Designing a nanobody against a YCII-related domain

How can a few antibody loops cover a surface where greasy side chains lie among charged and polar ones, without burying a polar group that has no partner? That is the problem posed by this site on a YCII-related domain-containing protein from Spirosomataceae, which spans helices, loops and a strand. Everything said here about binding, both structures and outcomes, comes from computed predictions rather than measurements.

The target sequence: MTQYAIIANDATDENALERRTAARTEHLENIKKLKASDNFIKAAAMLNDNGDMCGSIMLMQFEDRAAFDQYLASEAYVTQNVWGEIKVQEVKVAPI

The starting nanobody: EVQLLESGGGLVQPGGSLRLSCAASGRIFSTFTMAWFRQAPGKERELVSEINRDGIINYADSVKGRFTISRDNSKNTLYLQMNSLKPEDTAVYYCNAELKLVNSSIDYWGQGTLVTVSS

Here is the predicted structure of the unmutated complex.
């Protein structure tokens, strides 16, 4: 499998955190399915100086980039406009 | 899965009008930049018009004032109203959905619908 990091900043409008909160249940349900299929490694919410969630860091793995892209297009934080800027980087996760 | 399906193409006389539709499956419509591209025989595919998730619209210079892009998020449908059609508008028209990433993108394409403008 090929490993990918997502570094995503939430959208910057005043309603972005409300949308994140509304999408979170679907996001976590989808992560449970991805974990069961061995596609999910780890995730963290990014925090701003006020301690509010403002983005996501995710470590994922898929057969290839096409499979990753298919996942990303269906990601709840994408489809519900939680994330603004999204960076995808191929990575090698240390086996610790 | 994301699928895009165009319809509304056909044969029309110069000066006539057509309305193209693109039905999108999946939950991409309010997030992706939706666009129409066209490809005439022997030419490269070119952007006709786009509308991003914030509602910002761009048109190619060759179609400004004649074509109108719109979307209906409740029907997951993108439209292109084409007025004052000219023979040079003859092409296969493609629906496109793009998710921009830092230094890359994810793109979905429809199969295309043929528009012929001819006497």

Numbering is sequential along each chain, not by an antibody scheme. At the start, the binder's CDR1 lies against target E26, A73, V78, T79 and N81, and R53 in its CDR2 hydrogen bonds to target N81 and W83. Its CDR3 covers target D69, L72, A73 and V78 in the helices and E85 to K87 in the strand. Every replacement is in the binder, and each design is compared with the working design, the best one so far.

Design 1. T31A+L101A+V102L ranks far lower than the start. Originally, binder T31 hydrogen bonds to target N81 and the V78 backbone, L101 rests against target L72 and I86, and V102 pairs its backbone with that of I86. The alanines remove a hydroxyl and much nonpolar surface, but the model cannot place this variant reliably, so the cause remains open.

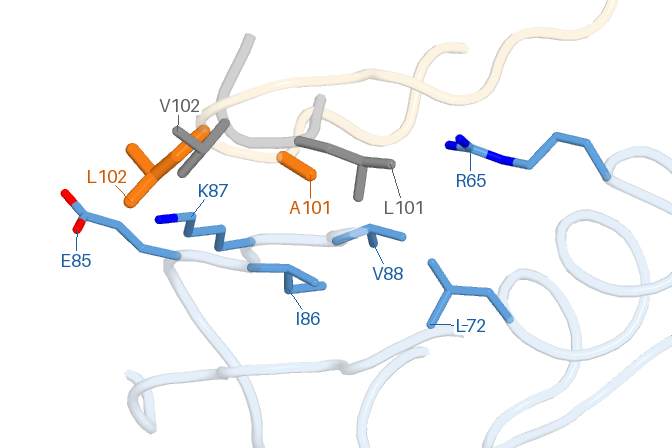
V102L and L101A near target L72, E85, I86 and K87, with old side chains in gray, new ones in orange and target residues in blue. In every panel, a dashed line is a polar contact in that particular model; the discussion ignores those that don't recur across predictions.

Design 2. With S30G+L101M+I106F, predicted binding is improved, and this becomes the working design. Binder G30 keeps the backbone hydrogen bond to target N81. Flexible M101 touches target I86 and V88 instead of L72 and I86, while F106 lies over D69 and A73 instead of D69 and L72. Binder R53 and S104 gain hydrogen bonds to the target's G84 backbone and R65, respectively. CDR3 may fit better, though no single replacement can take the credit.

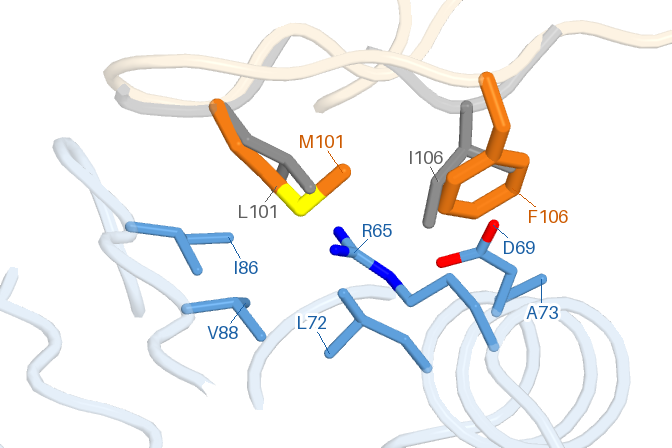
L101M and I106F beside target D69, L72, A73, I86 and V88.

Design 3. T31I+F32V+L99M is strongly disfavored by the calculation. In CDR1, I31 still touches target V78 but lacks threonine's hydrogen bonds, and the smaller V32 no longer reaches A73. In CDR3, M99 meets target V78 where leucine met L72. Binder R53 also loses its bonds to the W83 and G84 backbone, so both polar and nonpolar contacts suffer.

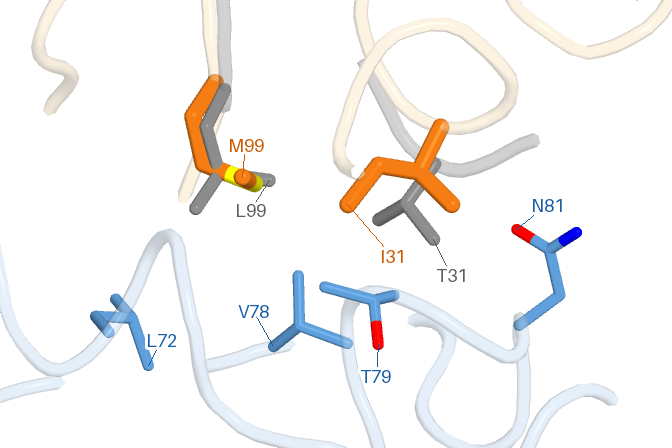
T31I and L99M near target L72, V78, T79 and N81.

Design 4. R53L+F106S ranks much lower. Leucine cannot donate arginine's hydrogen bonds to target N81 and the W83 and G84 backbone, and it loses steady contact altogether. Binder S106 gains a hydrogen bond to target D69 but gives up A73. That bond is probably poor compensation for removing both an aromatic ring and a guanidinium group.

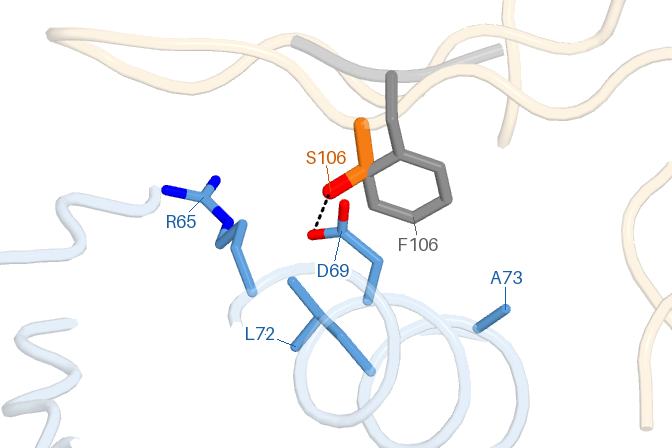
F106S beside target R65, D69, L72 and A73.

Design 5. T31A+F106T is predicted to be harmful. Binder A31 stays against target V78, with a backbone hydrogen bond, but loses the bond to N81. Binder T106 touches target D69 without spanning to A73. Either loss could matter, and a new bond from binder Y108 to the D69 backbone does not rescue the design.

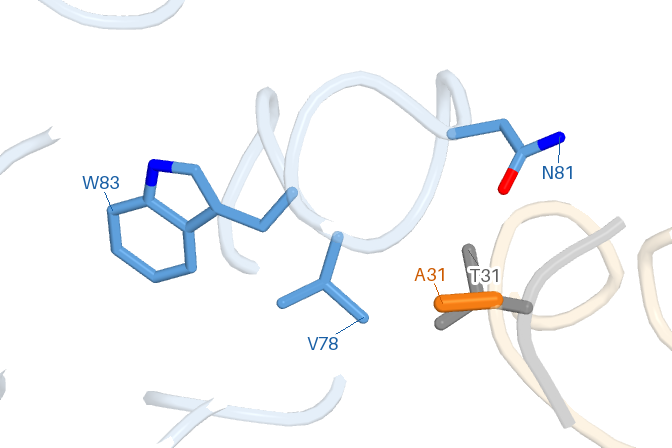
T31A near target V78, N81 and W83.

Design 6. For R27T+T31G+Y108W, predicted binding is reduced. Shortening R27 in CDR1 removes its salt bridge with target E26 and most of its contact with T79. Binder G31 holds only a backbone bond to target V78, while W108 touches A73 just as tyrosine did. The visible losses are therefore in CDR1.

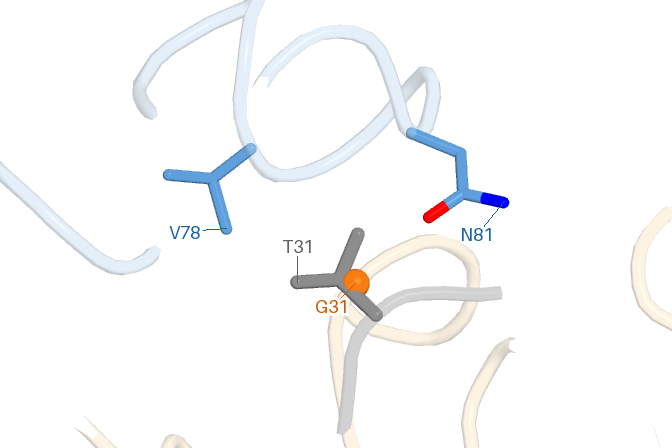
T31G beside target V78 and N81.

Design 7. The calculation disfavors R27W+T31N. Binder N31 hydrogen bonds widely, reaching target V78, N81, W83 and G84, but W27 holds neither E26 nor T79. Meanwhile, binder R53 loses its G84 bond and sits near the like-charged target R19. Extra hydrogen bonds at one position need not outweigh losses around it.

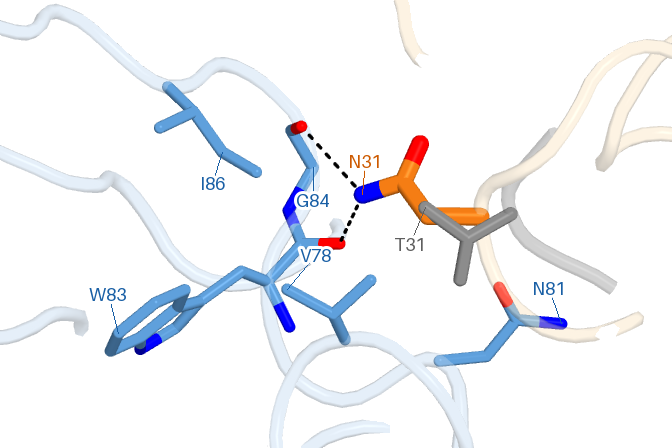
T31N among target V78, N81, W83 and G84.

Design 8. F106H, on its own, ranks far lower. This CDR3 residue keeps its contact with target D69 but loses A73. Histidine is smaller and more polar than phenylalanine, so I infer that the helix surface prefers a hydrophobic cover, although the contacts alone hardly explain so large a drop.

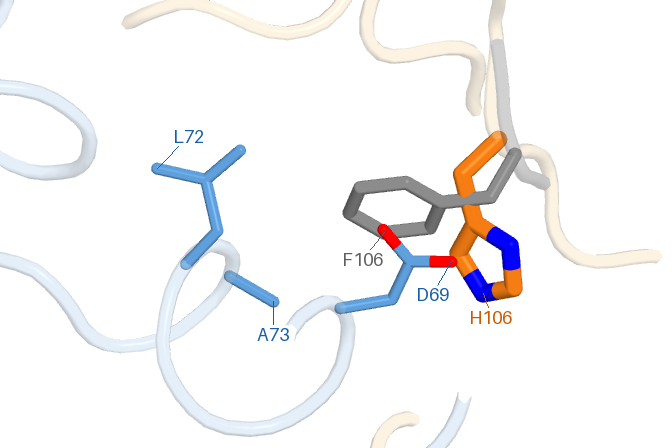
F106H beside target D69, L72 and A73.

Design 9. R53K+M101L+F106I ranks below the working design. Both CDR3 positions return to their starting residues, with L101 against target L72, I86 and V88, and I106 against D69 and L72 but off A73. Binder K53 keeps the positive charge yet only grazes target N81, losing arginine's hydrogen bonds. Charge alone seems not to reproduce those contacts, though the reversions may share the blame.

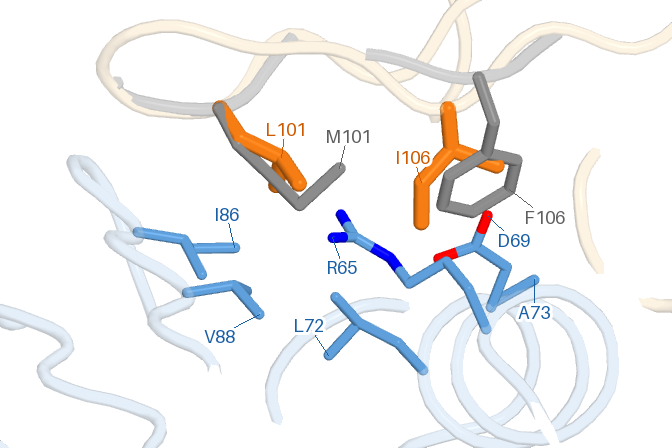
M101L and F106I near target D69, L72, A73, I86 and V88.

Design 10. F29V+G30A is predicted to be helpful and is carried forward. Binder position 29 makes no steady target contact before or after, and A30 loses glycine's backbone bond to target N81. Neighboring T31 leaves target V78 and now leans against N81. These contacts do not explain the gain, which might reflect a change in the shape of CDR1.

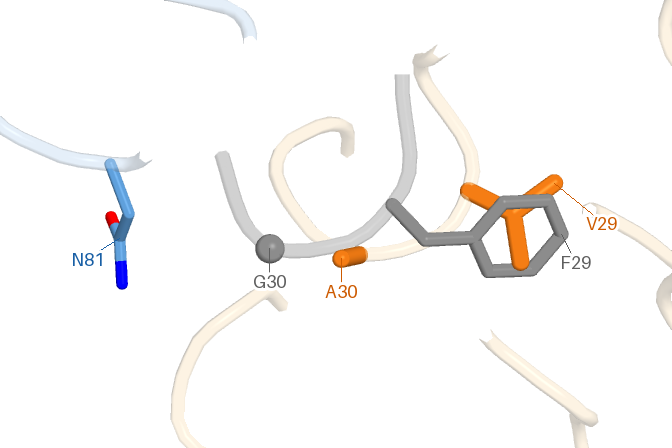
G30A and F29V near target N81.

Design 11. T31S ranks higher and gives us a new working design. Threonine touches target T79 and N81, whereas serine, a methyl group smaller, touches only T79. Binder A30 now makes the backbone bond to N81, and R53 lies against that residue too, despite being close to target R19. Dropping the methyl while keeping the hydroxyl may let these neighbors settle around N81.

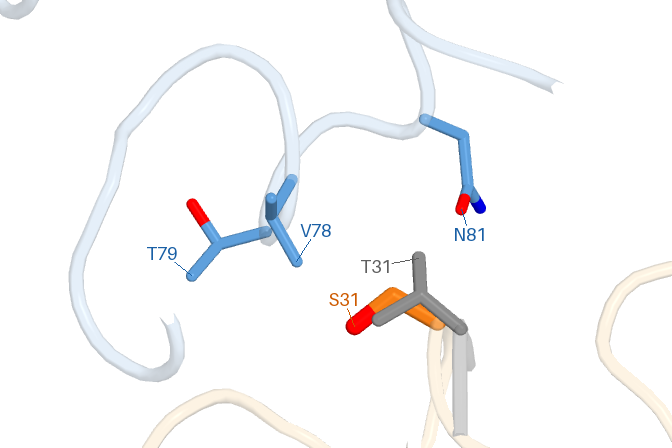
T31S beside target V78, T79 and N81.

Design 12. With R27L alone, predicted binding is sharply reduced. The salt bridge to target E26 and the contact with T79 both vanish, and binder A30 loses its bond to N81. Binder I28 moves against T79 and S31 bonds to the V78 backbone, without making up the loss. Since threonine and tryptophan also give up the salt bridge in lower-ranking designs, arginine probably anchors CDR1.

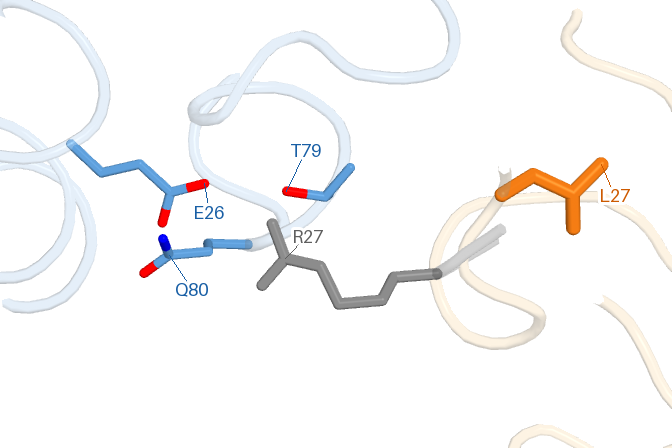
R27L near target E26, T79 and Q80.

Design 13. S31D+R53K+L99V is heavily disfavored by the calculation. It puts a negative charge where binder S31 touches target T79, removes the arginine that bonds to the W83 backbone, and shortens the leucine covering L72 and V78. Any of these could hurt, but no dependable complex emerges to tell them apart.

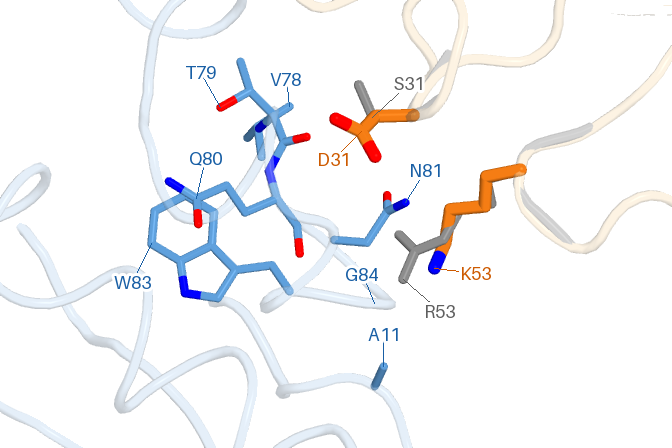
R53K and S31D, laid onto the earlier design's pose, near target V78, T79, N81 and W83.

Design 14. S31L+M101I+S104W is predicted to be very harmful. Bulky groups replace the binder serines that touch target T79 and hydrogen bond to R65, while a stiffer, branched isoleucine replaces the methionine now spanning L72, I86 and V88. Crowding is plausible, but the modelled arrangement is too uncertain to show it.

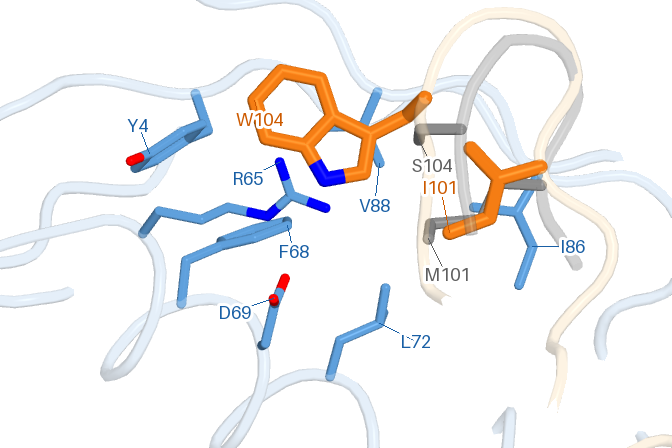
M101I and S104W near target R65, L72, I86 and V88.

Design 15. V102I+S104L ranks a long way lower. Binder I102 keeps the backbone pairing and the contacts with target E85 and K87, and adds contact with I86. Binder L104 lies against target R65 and V88 but cannot supply serine's hydrogen bond to R65. Elsewhere, binder F32 leaves A73 and L99 leaves L72, so added bulk near the strand may loosen the fit on the helix.

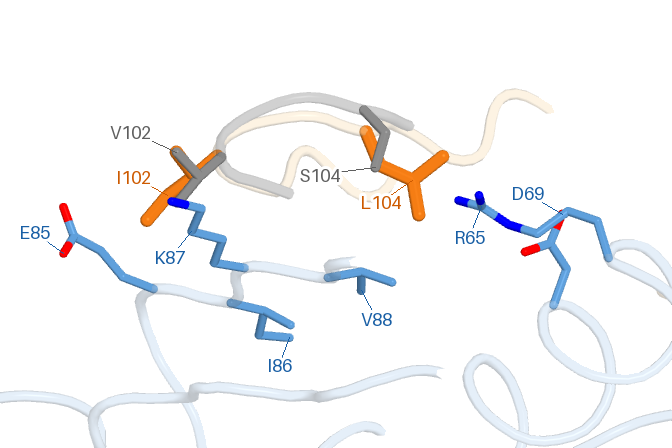
V102I and S104L beside target R65, E85, I86, K87 and V88.

Design 16. The calculation disfavors F106W+Y108K. Binder W106 keeps target D69 and A73 but loses L72, which phenylalanine also reaches in the working design. Binder K108 gives up tyrosine's contact with A73 and finds no steady partner. Both replacements thin the nonpolar cover on this helix, and their effects cannot be separated.

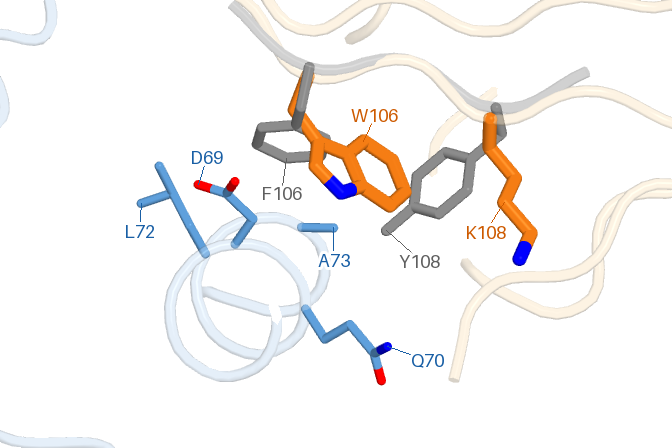
F106W and Y108K near target D69, Q70, L72 and A73.

The best overall is design 11, which carries F29V+S30A+T31S+L101M+I106F relative to the start. It ranks far higher than the starting nanobody, and its interface is predicted with confidence.

The final sequence: EVQLLESGGGLVQPGGSLRLSCAASGRIVASFTMAWFRQAPGKERELVSEINRDGIINYADSVKGRFTISRDNSKNTLYLQMNSLKPEDTAVYYCNAELKMVNSSFDYWGQGTLVTVSS

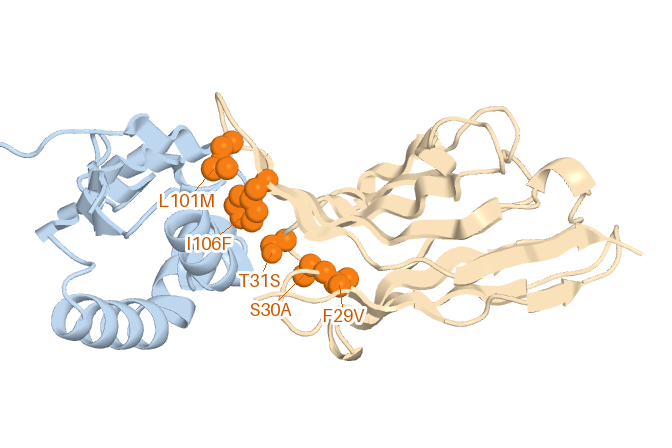
The whole final complex, with the target in pale blue, the binder in pale orange and the side chains that differ from the start as orange spheres.

So what does this target want? The predictions favor a hydrophobic core with specific polar contacts around it. In the core, binder F106 covers target D69, L72 and A73, with aromatic F32 and Y108 also against A73. Binder L99 covers target L72 and V78, flexible M101 spans L72, I86 and V88, and V102 pairs its backbone with I86. At the edges, the predictions favor binder R27 for the salt bridge with target E26, and small residues at 30 and 31, especially serine at 31, beside T79 and N81. They also favor keeping binder R53 for the W83 backbone and S104 for R65.

The firmest evidence comes from single replacements, which support arginine at 27, serine at 31 and phenylalanine at 106. The other preferences rest on combined changes and modelled contacts. The predictions argue against removing the charge at 27 or making 106 smaller and more polar, and, more tentatively, against replacing R53 or putting bulky groups at 31 and 104.